# Side-chain replacements in a minibinder against an ArnR1-like winged helix-turn-helix domain

A binder for this ArnR1-like winged helix-turn-helix domain-containing protein from Bacillota faces a mixed surface, where aliphatic and aromatic side chains lie among charged and hydroxyl groups. It must cover nonpolar patches without depriving their polar neighbors of partners. All structures and binding effects described here are computed, not measured.

Target sequence: MIKELYELGIITVKTPSGNPVKAYNIERTLCDILRKHNNVDIQIVSDAFKRYAKSSNKDIPRLSEYAKKLRVEKKLRAYLEVLL

Starting 94-residue minibinder: MTEEDKEILKEIEKAIKSIDKEKDVSKSVYEKYIKILERLVKFFEKEGDIILSIDAGSLIALFLFYMSEGEYPKSPLNALKAFLKRIAKIIKSR

Each mutant is built on the running best and compared with it. Replaced residues always belong to the binder.

## Ala82 to Ser

Ala82 to Ser appears inconsequential for predicted binding. Neither side chain at this helix 4 position makes lasting contact with the target, and the starting design remains the running best.

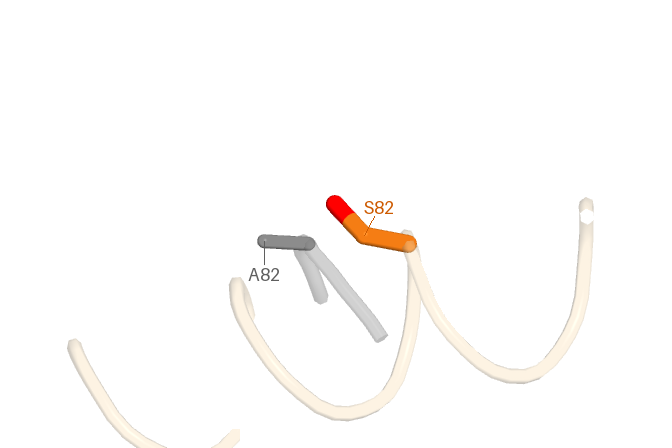
Ala82 to Ser, with the old side chain gray and the new one orange; target residues, blue in these close-ups, are too distant to appear here. Throughout, dashed lines are the polar contacts of just the one model drawn; some don't hold up in repeat predictions, and the text doesn't count them.

## Ile50 to Leu

Introducing Ile50 to Leu is expected to leave binding intact. In helix 3, Ile has no steady target partner and Leu only grazes target Tyr6. Ile stays.

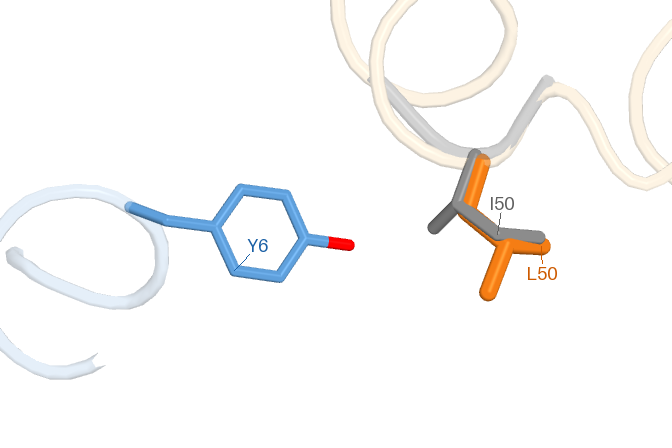
Ile50 to Leu, with target Tyr6.

## Ile50 to Pro

With Ile50 to Pro, the mutant is predicted to bind about as tightly as the running best. Pro rests against target Tyr6, while binder Phe65 loses target Ser55. Position 50 seems tolerant, and Ile again stays.

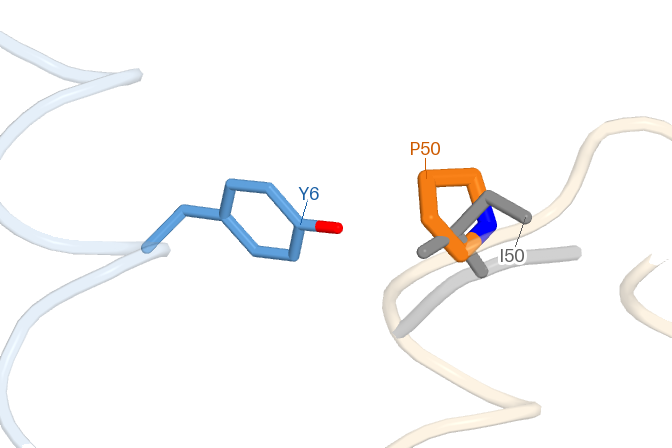
Ile50 to Pro, with target Tyr6.

## Ala61 to Val

Here Ala61 to Val greatly raises predicted binding. Ala in helix 3 reaches only target Val13, whereas Val also meets Asn25 and Ile26. Binder Phe65 gains target Tyr52, and binder Tyr66 hydrogen-bonds to the target's Ala48 backbone. The two extra methyl groups probably fill vacant space and seat the helix more closely. This mutant becomes the running best.

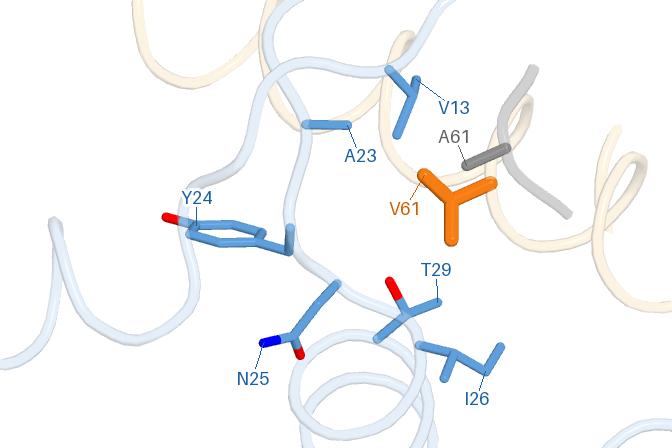
Ala61 to Val, with target Val13, Ala23, Tyr24, Asn25, Ile26 and Thr29.

## Ala56 to Gly

In the modelled complex, Ala56 to Gly is a strongly affinity-reducing replacement. Neither residue steadily touches the target, so contacts offer no explanation. Flexible Gly may destabilize helix 3, which carries much of the interface. Ala is retained.

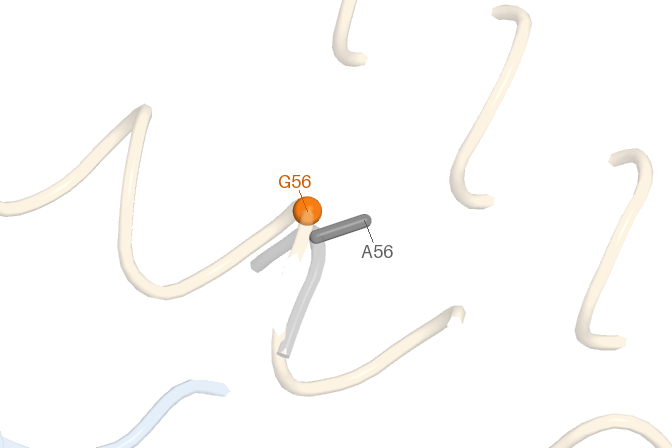
Ala56 to Gly, with no target residue near enough to draw.

## Glu71 to Phe and Ala79 to Pro

What Glu71 to Phe with Ala79 to Pro does to predicted binding is reduce it. In the loop, Phe trades Glu's salt bridge with target Arg51 for packing, and binder Pro73 loses that arginine. Pro79 contacts target Ile44 as Ala did, but may distort helix 4. Either replacement could be responsible, and neither is kept.

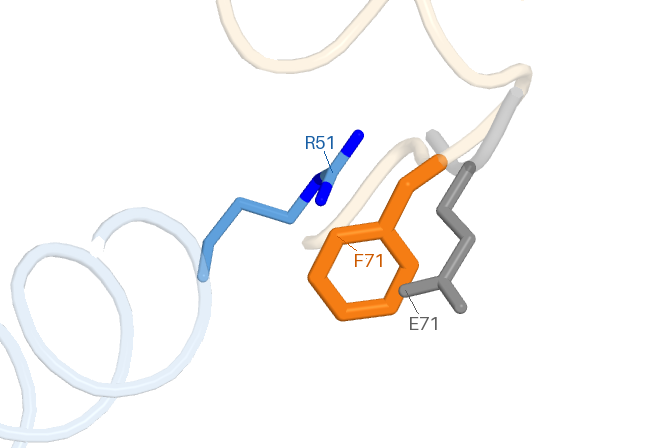
Glu71 to Phe, with target Arg51.

## Glu31 to Gln and Tyr66 to Gln

Glu31 to Gln with Tyr66 to Gln appears detrimental to predicted binding. Position 31, in helix 2, loses target Pro16. Tyr66, in helix 3, lies against target Asp47 and Arg51 and hydrogen-bonds to Asp47 and the Ala48 backbone, whereas Gln merely brushes all three. Losing the ring's broad surface plausibly contributes, and the pair is dropped.

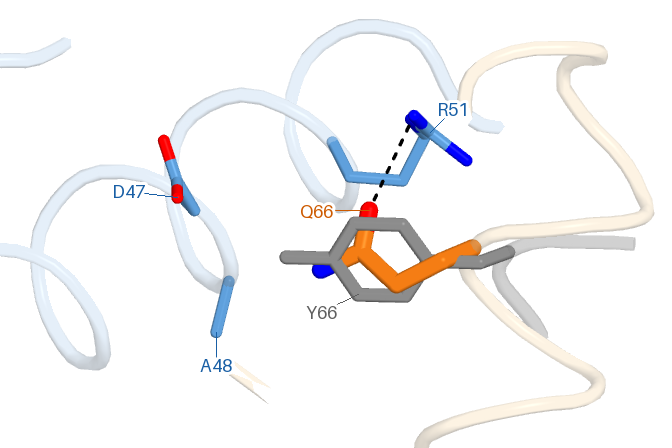
Tyr66 to Gln, with target Asp47, Ala48 and Arg51.

## Glu38 to Arg and Leu64 to Ile

Introducing Glu38 to Arg and Leu64 to Ile is predicted to lower binding sharply. From helix 2, Glu38 hydrogen-bonds to target Thr15, Ser17 and Asn19. Arg only leans on Asn19 and Val21, and binder Val41 loses Val21. Position 64 keeps target Pro16, so the likelier cause is the missing carboxylate, which suits hydroxyl and amide donors. Both replacements are discarded.

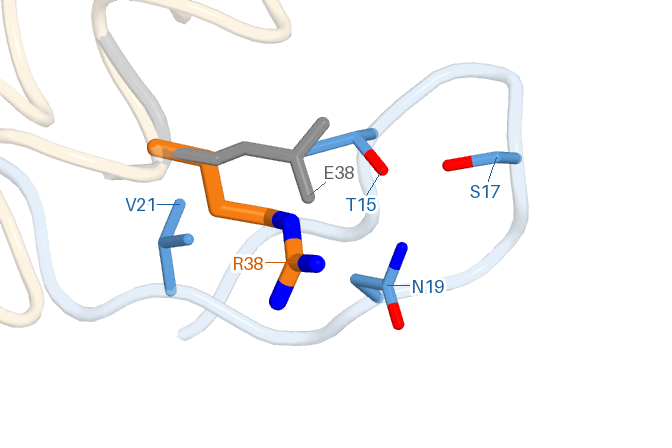
Glu38 to Arg, with target Thr15, Ser17, Asn19 and Val21.

## Glu31 to Met and Ser53 to Asp

With Glu31 to Met and Ser53 to Asp, the mutant is a much looser predicted binder than the running best. Met still meets target Pro16, and Asp, like Ser, scarcely reaches target Lys22, so local contacts explain little. Farther away, binder Val61 exchanges target Ile26 for Ala23, and binder Tyr66 loses its bond to target Asp47. The pair is set aside.

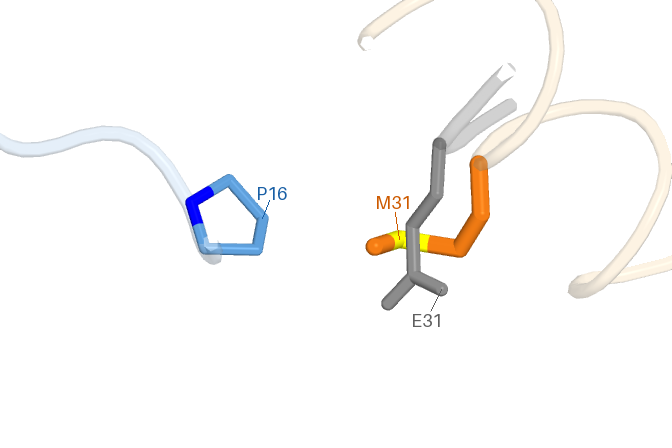
Glu31 to Met, with target Pro16.

## Phe65 to Asp and Glu71 to Asp

Here Phe65 to Asp with Glu71 to Asp greatly lowers predicted binding. Phe65, in helix 3, nestles among target Ile26, Arg51, Tyr52 and Ser55. Asp65 engages only Arg51, through a salt bridge and a backbone hydrogen bond, while position 71 keeps its own bridge. An added ion pair apparently cannot substitute for aromatic packing. Neither replacement is retained.

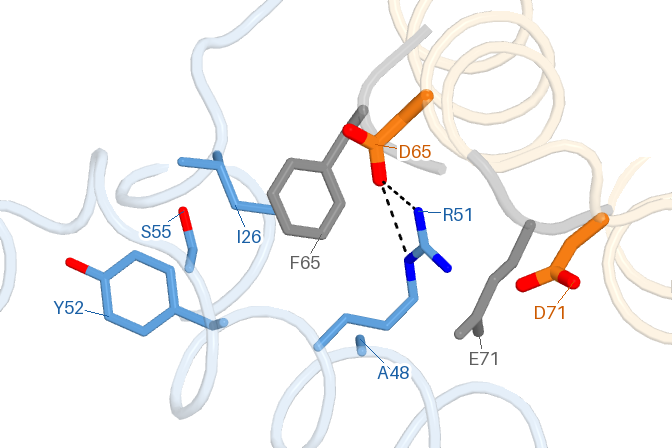
Phe65 to Asp and Glu71 to Asp, with target Ile26, Ala48, Arg51, Tyr52 and Ser55.

## Phe65 to Tyr and Tyr66 to Phe

In the modelled complex, Phe65 to Tyr with Tyr66 to Phe is affinity-enhancing. Tyr65 keeps target Ile26, Arg51 and Tyr52 and adds a backbone hydrogen bond with Arg51. Phe66 gives up Tyr's hydrogen bonds but covers target Asp47, Ala48 and Arg51, suggesting that the ring matters more than the hydroxyl. Binder Ser68 gains a hydrogen bond to Arg51, and binder Glu71 switches its salt bridge to target Lys54. The credit cannot be divided, and both replacements enter the running best.

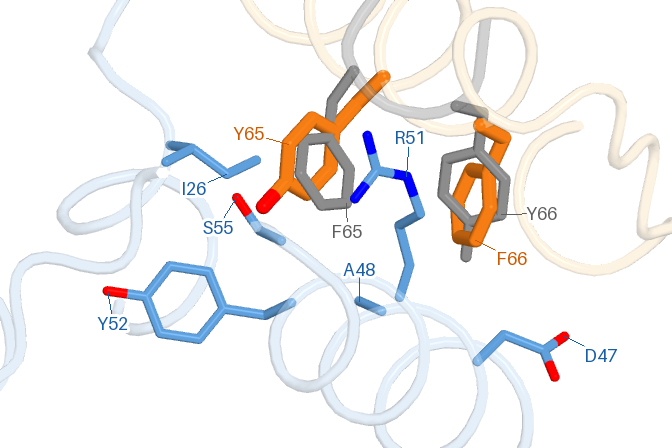
Phe65 to Tyr and Tyr66 to Phe, with target Ile26, Asp47, Ala48, Arg51, Tyr52 and Ser55.

## Tyr65 to Gln and Glu69 to Arg

What Tyr65 to Gln with Glu69 to Arg does to predicted binding is reduce it severely. Gln loses target Arg51 and Tyr52 and hardly reaches Ile26. Later in helix 3, Arg69 puts a positive charge beside target Arg51, where Glu had rested. Lost packing and repulsion may both contribute, and the running best stands.

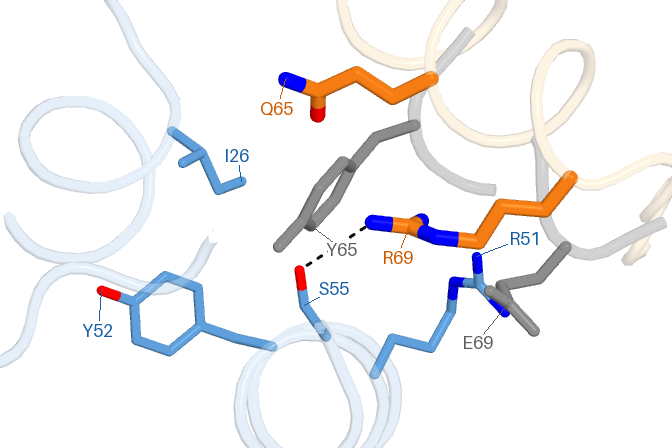
Tyr65 to Gln and Glu69 to Arg, with target Ile26, Arg51, Tyr52 and Ser55.

## Ser75 to Phe and Ala79 to Ile

Ser75 to Phe with Ala79 to Ile appears beneficial to predicted binding. Ser75 contacts target Gln43 and Ile44 and hydrogen-bonds to Asp47, whereas Phe lies against Ala48 and Arg51. Ala79 skims target Val40, while Ile reaches Ile33. Binder Asp55 gains a salt bridge to target Lys36, and binder Ser58 and Val61 meet target Thr29 and Asn25, respectively, although binder Tyr65 loses Arg51. The larger nonpolar face on helix 4 probably outweighs the lost bonds. The pair is carried forward.

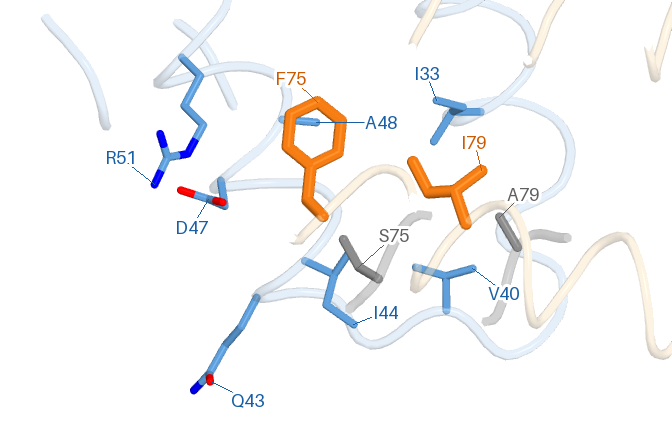
Ser75 to Phe and Ala79 to Ile, with target Ile33, Val40, Gln43, Ile44, Asp47, Ala48 and Arg51.

## Ile51 to Val

Introducing Ile51 to Val is expected to leave binding intact. Both helix 3 side chains only graze target Tyr6, so one carbon fewer seems immaterial. Ile stays.

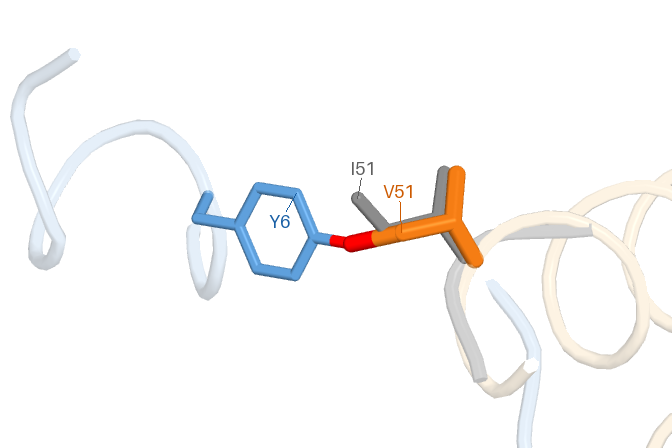
Ile51 to Val, with target Tyr6.

## Asn78 to Tyr

With Asn78 to Tyr, the mutant is predicted to bind about as tightly as the running best. The helix 4 ring meets target Ile44, as Asn does, and finds no further partner. Binder Glu38 loses its bond to target Asn19. Asn is retained.

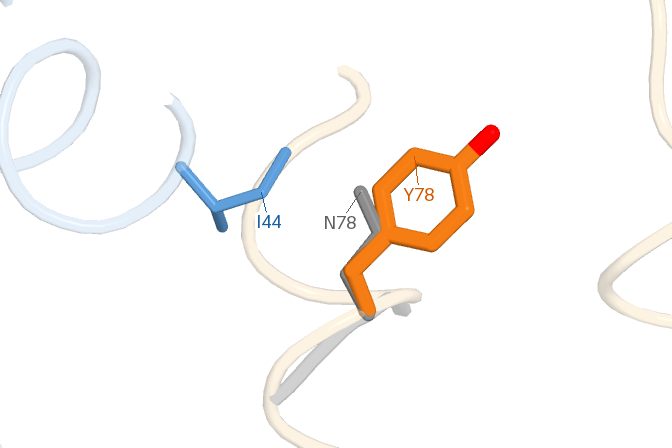
Asn78 to Tyr, with target Ile44.

## Ile60 to Leu and Glu69 to Arg

Here Ile60 to Leu with Glu69 to Arg greatly lowers predicted binding. Leu in helix 3 preserves contact with target Thr15 and Val21. In the running best, Glu69 now hydrogen-bonds to the side chains and backbone of target Ser56 and Asn57. Arg abandons this network, touching Ser55 and bonding to the Arg51 backbone. Both mutants carrying Arg69 fare poorly, which implicates it without isolating it. The pair is dropped.

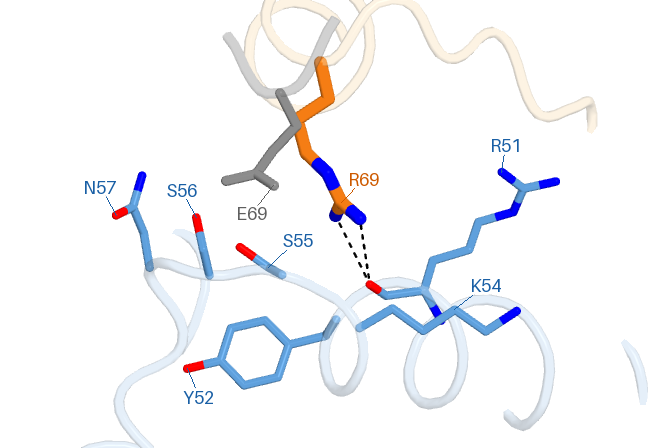
Glu69 to Arg, with target Arg51, Tyr52, Lys54, Ser55, Ser56 and Asn57.

## Ile60 to Met and Phe75 to Gln

In the modelled complex, Ile60 to Met with Phe75 to Gln is strongly affinity-reducing. Met keeps target Thr15 but loses Val21, and Gln leaves target Ala48 and Arg51 for Ile44 and Asp47. Both positions surrender nonpolar contact, so either may account for the decline. Neither replacement is kept.

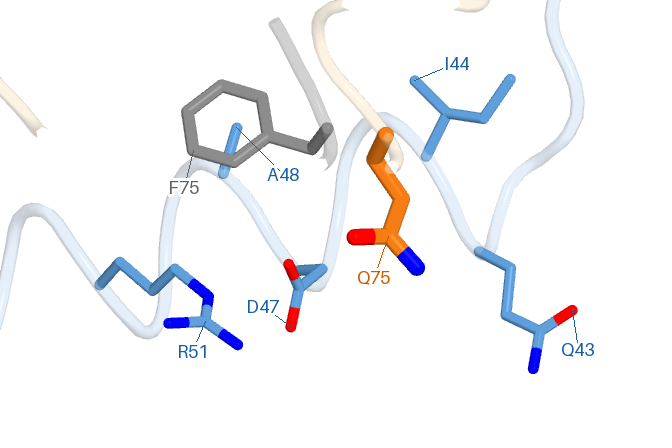
Phe75 to Gln, with target Gln43, Ile44, Asp47, Ala48 and Arg51.

## Ile34 to Met

What Ile34 to Met does to predicted binding is essentially nothing. Met in helix 2 meets target Pro16 more fully than Ile does, but binder Ile60 and Leu64 lose target Thr15 and Pro16, respectively, perhaps cancelling the gain. Ile stays.

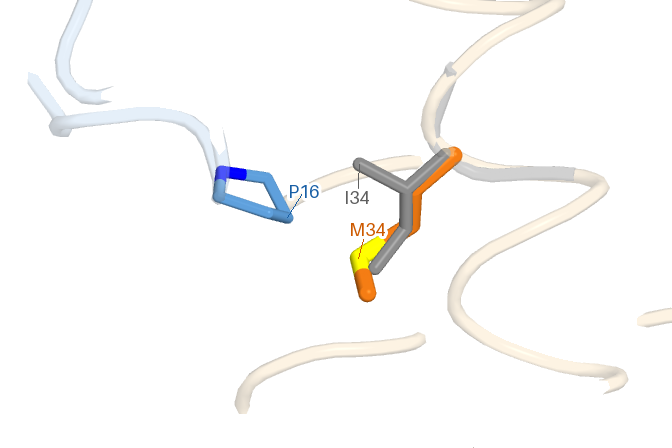
Ile34 to Met, with target Pro16.

## The final design

The best design overall combines Ala61 to Val, Phe65 to Tyr, Tyr66 to Phe, Ser75 to Phe and Ala79 to Ile. It is predicted to bind far better than the starting design, and its interface is modelled with confidence.

Final sequence: MTEEDKEILKEIEKAIKSIDKEKDVSKSVYEKYIKILERLVKFFEKEGDIILSIDAGSLIVLFLYFMSEGEYPKFPLNILKAFLKRIAKIIKSR

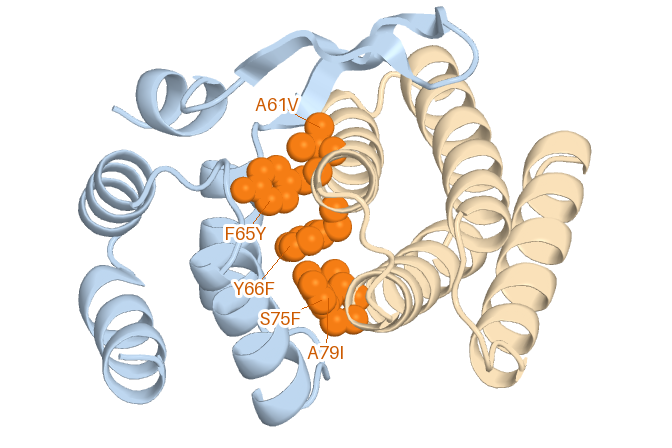
The final complex, with the target pale blue, the binder pale orange and the side chains that differ from the start as orange spheres.

## What the predictions favor

The predictions favor a nonpolar interface centered on helix 3 and extended by helix 4. Binder Val61, the only gain isolated by a single replacement, supplies a compact branched side chain against target Val13, Asn25 and Ile26. The other preferences are inferred from paired replacements. Aromatic rings suit binder position 65, against target Ile26 and Tyr52, and positions 66 and 75, beside target Arg51. Ile suits position 60, over target Thr15 and Val21, and position 79, against target Ile33.

Carboxylates are favored around this core. Binder Glu38 bonds to target Thr15, Ser17 and Asn19, and binder Glu69 to the target's Ser56 and Asn57 loop. In the final model, binder Asp55 and Glu71 pair with target Lys36 and Arg51, respectively.

The predictions argue against Gly at binder position 56 and, less directly, against Arg at 38 or 69 and small polar side chains in place of the aromatic rings. The replacements tried at positions 34, 50, 51, 78 and 82 make little predicted difference.